Engineer: The target is FliS, a flagellar secretion chaperone from Gammaproteobacteria. The site is a largely helical surface, and the binder is a nanobody, numbered sequentially along its chain.

Target sequence: MAVQKTKAALIMEAQAADMTAHQVISLLLEGALERVGQAKYCISSGNTEDKALLFGKIIAIINGLRNSLDLAAGGEIAQNLDGLYDYMANRVGDAATTEEYAVMNEIEALLLEIKCGWDDIAMGQQQEKMTA

Starting binder: QVQLVESGGGLVQAGGSLRLSCAASGITLSIYDTGWYRQAPGKERELVAGIIGLGGNTYYADSVKGRFTISRDNAKNTVYLQMNSLKPEDTAVYYCAAEGLASPELQYWGQGTQVTVSS

Analyst: Every structure and binding outcome here is computed, not measured. Initially, the binder's CDR2 lies against target Val24, Ala60 and Ile61, and its CDR3 against target Leu27 and Leu28. Binder Asp33 and Glu99 form salt bridges with target Arg35. The best design so far serves as the reference.

Engineer: Tell me whether Y32R with G100Y affects binding.

Analyst: It seems to: predicted binding weakens greatly. In the reference, binder Tyr32 rests on target Ile11, and the backbone of binder Gly100 hydrogen-bonds to target Arg35. The variant cannot be placed reliably, so contacts cannot show which mutation is responsible.

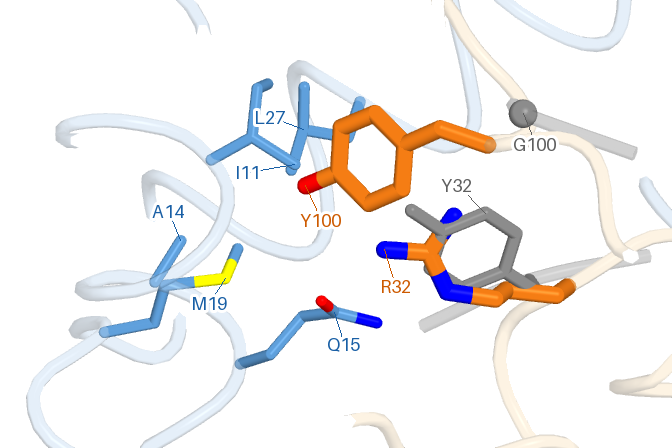
Y32R and G100Y near target Ile11, Met19 and Leu27, with old side chains gray, new ones orange and target residues blue. Throughout, dashed lines are the polar contacts of just the one model drawn; the text goes by what most predictions agree on, which may be fewer bonds.

Engineer: Relative to the reference, is the Y32F and L101F design tighter or looser?

Analyst: Far looser, by prediction. Binder Tyr32 gives up its hydroxyl, and a ring replaces binder Leu101, which sits against target Leu27 and Leu28. The ring may fit poorly there, but the pose is uncertain and neither mutation is isolated.

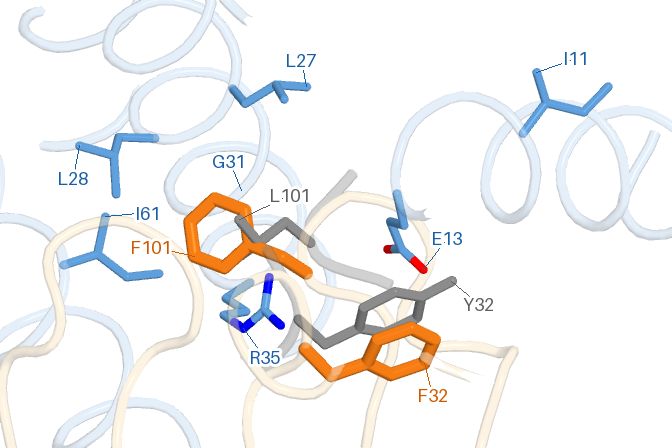
Y32F and L101F, with target Ile11, Leu27, Leu28 and Arg35.

Engineer: Does A102R show enhanced affinity over the reference?

Analyst: No, predicted affinity is comparable. In CDR3, binder Ala102 touches target Glu30. Arginine adds a salt bridge to it and reaches target Leu27 as the pose shifts. The cost of taking those charges out of water may offset the gain, and alanine stays.

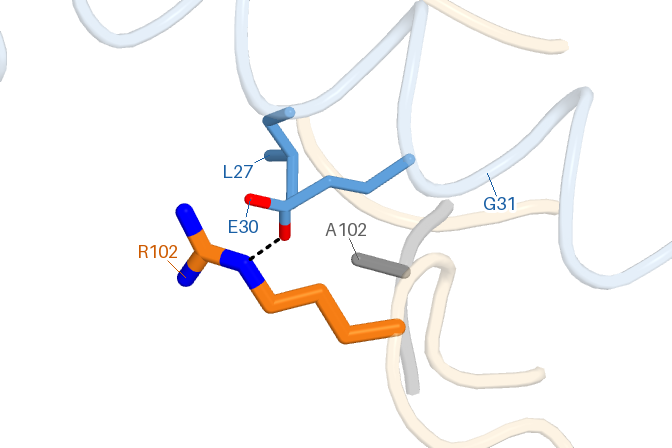
A102R beside target Leu27, Glu30 and Gly31.

Engineer: Do D33M and L54W bring about stronger binding?

Analyst: Yes, stronger binding is predicted, and both carry forward. In CDR1, binder Asp33 pairs with target Arg35 and Lys57; methionine gives up those salt bridges and lies against target Lys57 and Ile61. In CDR2, tryptophan keeps leucine's contact with target Val24 and adds Leu27. The pose shifts, bringing binder Ile31 and Tyr32 to target Glu13. Broader nonpolar contact plausibly helps, though neither mutation can take sole credit.

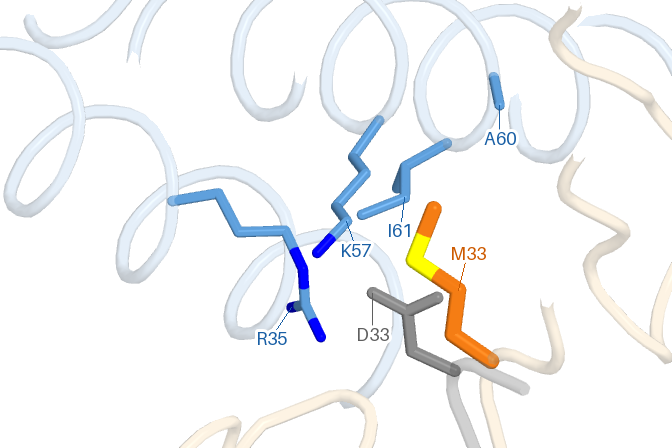
D33M among target Arg35, Lys57, Ala60 and Ile61.

Engineer: What would you expect N57G to do to binding strength?

Analyst: Probably strengthen it greatly, so this design becomes the reference. Binder Asn57, in CDR2, contacts target Asn63 and Gly64 and hydrogen-bonds to Asn67. Glycine only grazes that helix, but new backbone hydrogen bonds link binder Gly55 to target Asn67 and binder Thr58 to target Asn63. Binder Leu47 also meets target Gly56. Removing the side chain seems to let the loop settle against the helix.

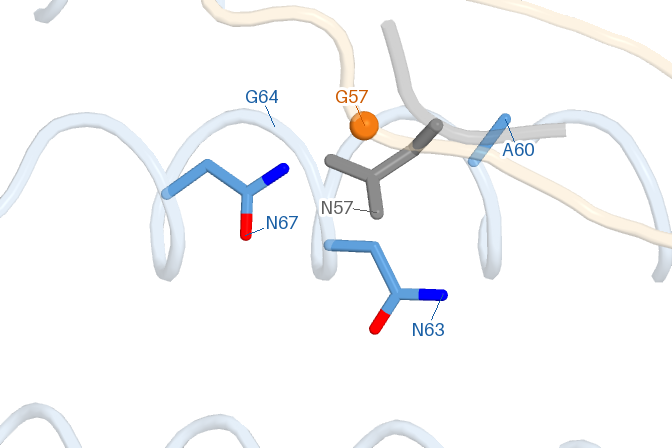
N57G facing target Ala60, Asn63, Gly64 and Asn67.

Engineer: Characterise the effect of G57Q with P104N.

Analyst: Very unfavourable: modelled binding suffers. Binder Gln57 makes contacts like the earlier asparagine's, while binder Gly55 loses its backbone bond to target Asn67. In CDR3, proline's packing against target Glu34 and Arg35 gives way to asparagine's hydrogen bond with target Gln38. Either change could contribute.

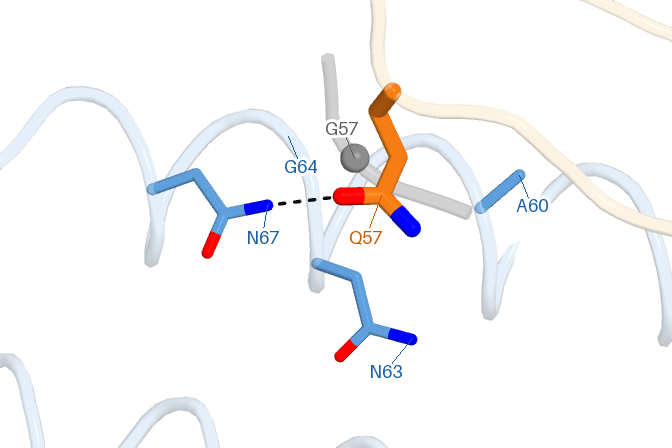
G57Q alongside target Asn63, Gly64 and Asn67.

Engineer: Tell me whether E99I with L101V affects binding.

Analyst: It seems to: computed binding falls sharply. Binder Glu99 forms salt bridges with target Arg35 and Lys57, which isoleucine cannot do. Valine has less reach than binder Leu101 toward target Leu27 and Leu28. Both are plausible costs, but there is no dependable pose to confirm them.

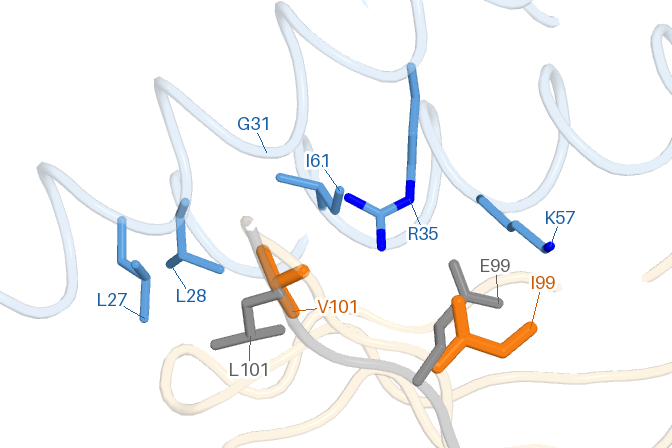
E99I and L101V laid onto the earlier design's pose, with target Leu27, Leu28, Arg35 and Lys57.

Engineer: Is the T28F and G57N design tighter or looser than the reference?

Analyst: Much looser, in the prediction. Binder Thr28, in CDR1, only brushes target Glu13, whereas phenylalanine meets target Ala17 in a shifted pose. Binder Asn57 returns to target Asn63 and Gly64, and the bond from binder Gly55 to target Asn67 disappears. That fits asparagine's earlier disadvantage, though T28F may share the blame.

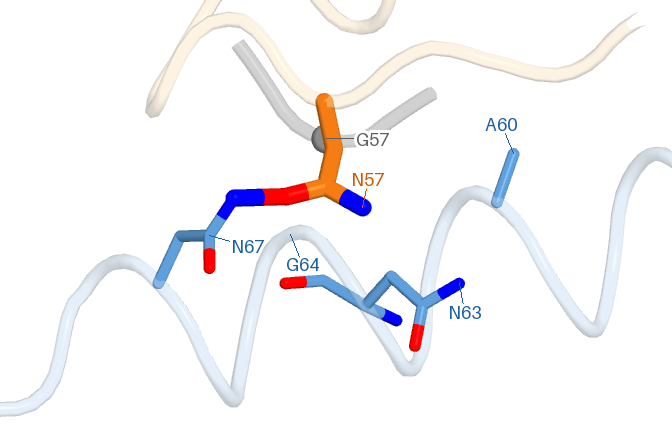
G57N with target Ala60, Asn63, Gly64 and Asn67.

Engineer: Does G57T with L106R show enhanced affinity?

Analyst: No, predicted affinity is greatly diminished. Binder Thr57 sits against target Gly64 and Asn67, the pose moves, and binder Gly55 again loses its backbone bond. In CDR3, binder Leu106 covers target Ala9 and Met12, while arginine finds no lasting partner. This design cannot separate the two effects.

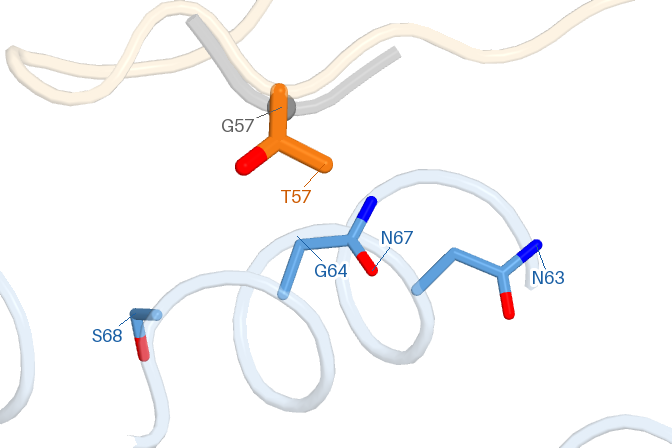
G57T, with the old binder laid onto the new pose, near target Gly64, Asn67 and Ser68.

Engineer: Do Y32T and I52F bring about stronger binding?

Analyst: No, modelled binding weakens severely. Binder Tyr32 lies on target Met12 and hydrogen-bonds to Glu13, whereas the smaller threonine just skims target Ala14. In CDR2, binder Ile52 contacts target Ala60 and Ile61, and phenylalanine retains only Ala60. The pose shifts, and lost packing at either position could matter.

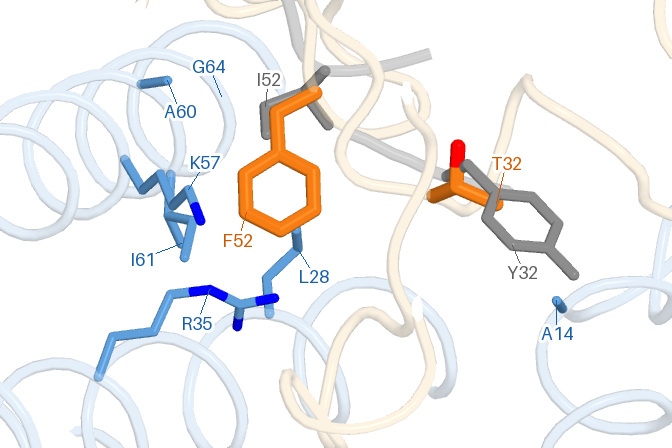
Y32T and I52F, with target Ala14, Ala60 and Ile61.

Engineer: What would you expect G56R to do, if anything?

Analyst: Probably nothing, so the reference stands. The backbone of binder Gly56, in CDR2, hydrogen-bonds to target Asn67, which arginine hardly contacts. Binder Leu101 meanwhile picks up target Ile61, perhaps compensating.

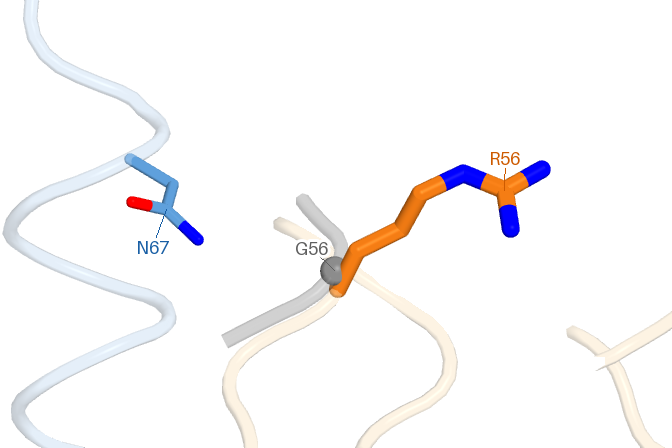
G56R next to target Asn67.

Engineer: Characterise the effect of I31L with G100S.

Analyst: Neutral: predicted binding is essentially unaltered, and neither is kept. Binder Ile31 touches target Met12, Glu13 and Ala16, while leucine retains only Ala16. Serine at binder position 100 preserves glycine's hydrogen bond to target Arg35, presumably because that bond uses the backbone and serine is small.

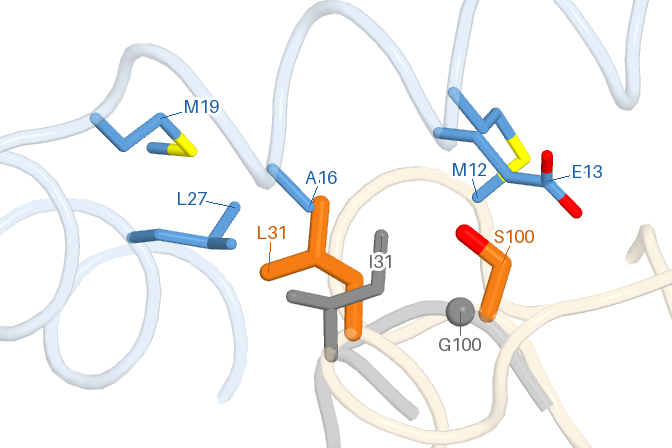
I31L and G100S, with target Met12, Glu13, Ala16 and Leu27.

Engineer: Tell me whether G57T alone affects binding.

Analyst: It seems to: predicted binding drops steeply. Threonine contacts target Ala60 and hydrogen-bonds to Asn67, both of which glycine only grazes. Yet the binder's framework residues Tyr37, Arg45 and Leu47 lose contacts with target Leu53, Glu49 and Gly56, respectively. Taken with asparagine and glutamine, this suggests that a side chain here makes local contacts at the expense of the wider fit.

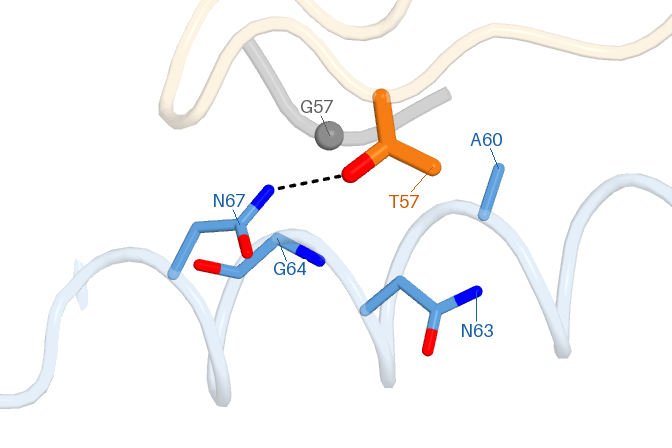
G57T opposite target Ala60, Asn63, Gly64 and Asn67.

Engineer: Is the design with I52F alone tighter or looser?

Analyst: Looser, as modelled. Phenylalanine again keeps target Ala60 and loses the contact that isoleucine makes with target Ile61. A branched aliphatic side chain seems to match this part of the helix better than a larger, flat ring.

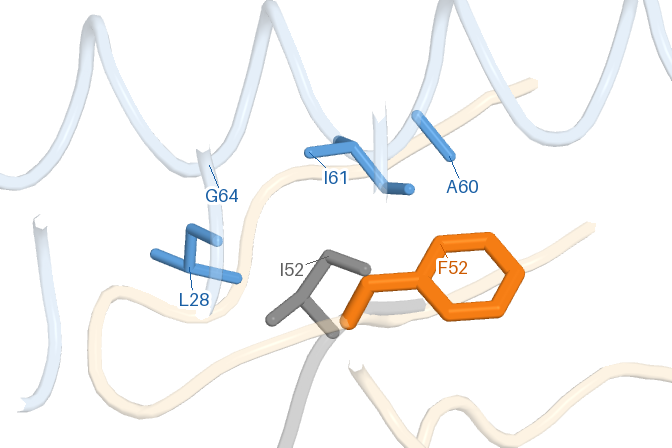
I52F among target Leu28, Ala60, Ile61 and Gly64.

Engineer: Does G55Y show enhanced affinity over the reference?

Analyst: Yes, predicted affinity is enhanced, and the mutation is kept. Binder Gly55, in CDR2, offers a backbone hydrogen bond to target Asn67. Tyrosine preserves it while spreading across target Val24, Ile25, Leu28, Gly64, Asn67 and Ser68. Binder Ile52 gains target Leu28 and Gly64, and binder Trp54 gains target Met19. The ring appears to fill unused, partly hydrophobic space between helices.

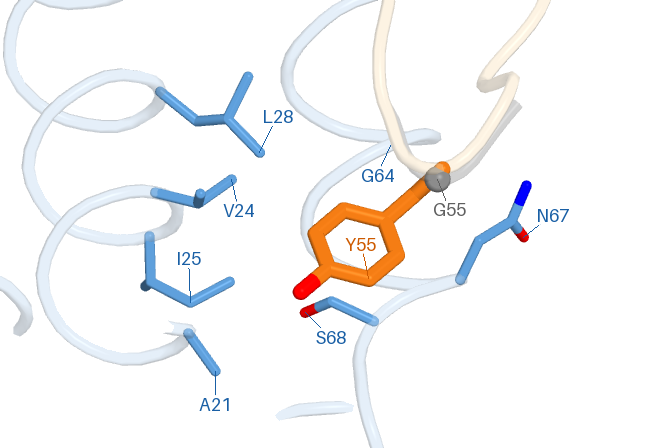
G55Y with target Val24, Ile25, Leu28, Gly64, Asn67 and Ser68.

Engineer: Does E99Y bring about stronger binding?

Analyst: No, computed binding is far weaker. Binder Glu99 pairs with target Arg35 and Lys57, and the tyrosine variant has no trustworthy pose. Both replacements tried here remove the negative charge, which suggests that it matters, although their shapes may also be unsuitable.

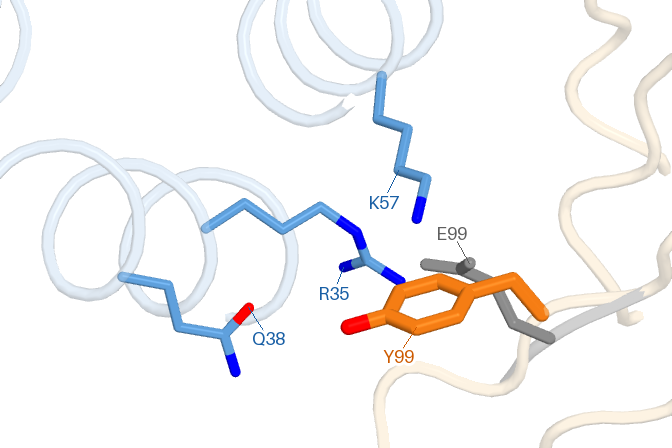
E99Y laid onto the earlier design's pose, with target Arg35, Gln38 and Lys57.

Engineer: What would you expect L106D to do to binding strength?

Analyst: Probably nothing, and leucine stays. Binder Leu106 now only brushes target Ala8 and Met12. Aspartate contacts and hydrogen-bonds to target Thr6, while binder Tyr32 loses target Met12. The exchange appears roughly even.

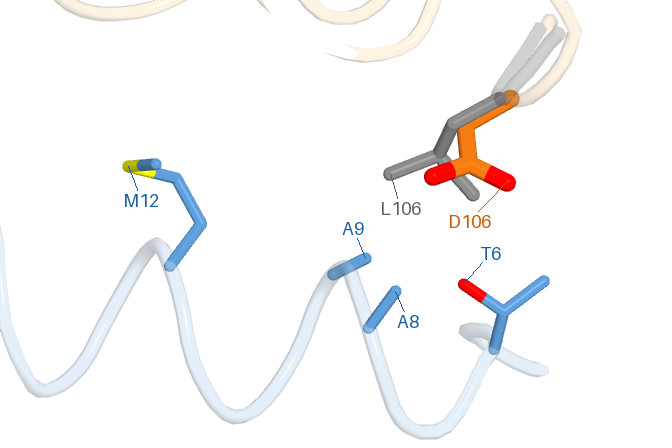
L106D near target Thr6, Ala8, Ala9 and Met12.

Engineer: Which design is best overall?

Analyst: The one carrying D33M, L54W, G55Y and N57G, which is predicted to bind far better than the starting binder.

Its sequence: QVQLVESGGGLVQAGGSLRLSCAASGITLSIYMTGWYRQAPGKERELVAGIIGWYGGTYYADSVKGRFTISRDNAKNTVYLQMNSLKPEDTAVYYCAAEGLASPELQYWGQGTQVTVSS

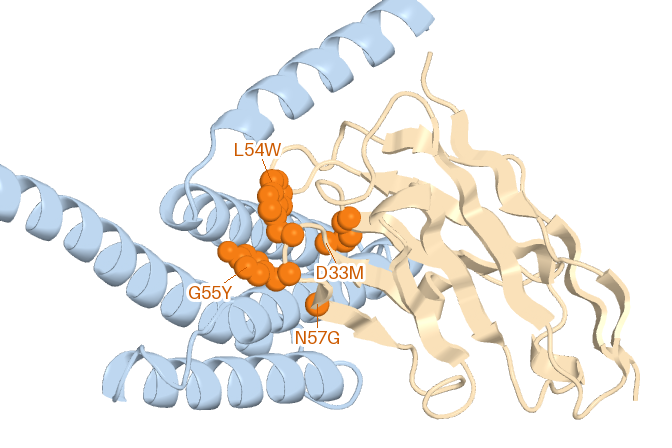
The whole final complex, with the target pale blue, the binder pale orange and side chains that differ from the start as orange spheres.

Engineer: What does this target want from a binder?

Analyst: The predictions favour a closely seated CDR2. That means glycine at binder position 57, with nearby backbone bonds to target Asn63 and Asn67, a branched Ile52 against target Ala60 and Ile61, and an aromatic Tyr55 spanning the helices. Binder Met33 and Trp54 are favoured as a pair and extend the nonpolar contact. In CDR3, the models support an acidic Glu99 facing target Arg35 and Lys57. Binder Leu101 covers target Leu27 and Leu28, and binder Tyr32 covers target Met12; replacing either fares badly, though only paired mutations speak to this.

The predictions argue against a side chain at binder position 57, phenylalanine at 52 and loss of the charge at 99. A new salt bridge at 102 or hydrogen bond at 106 brings no expected gain, so an added contact is best judged by what happens to the rest of the interface.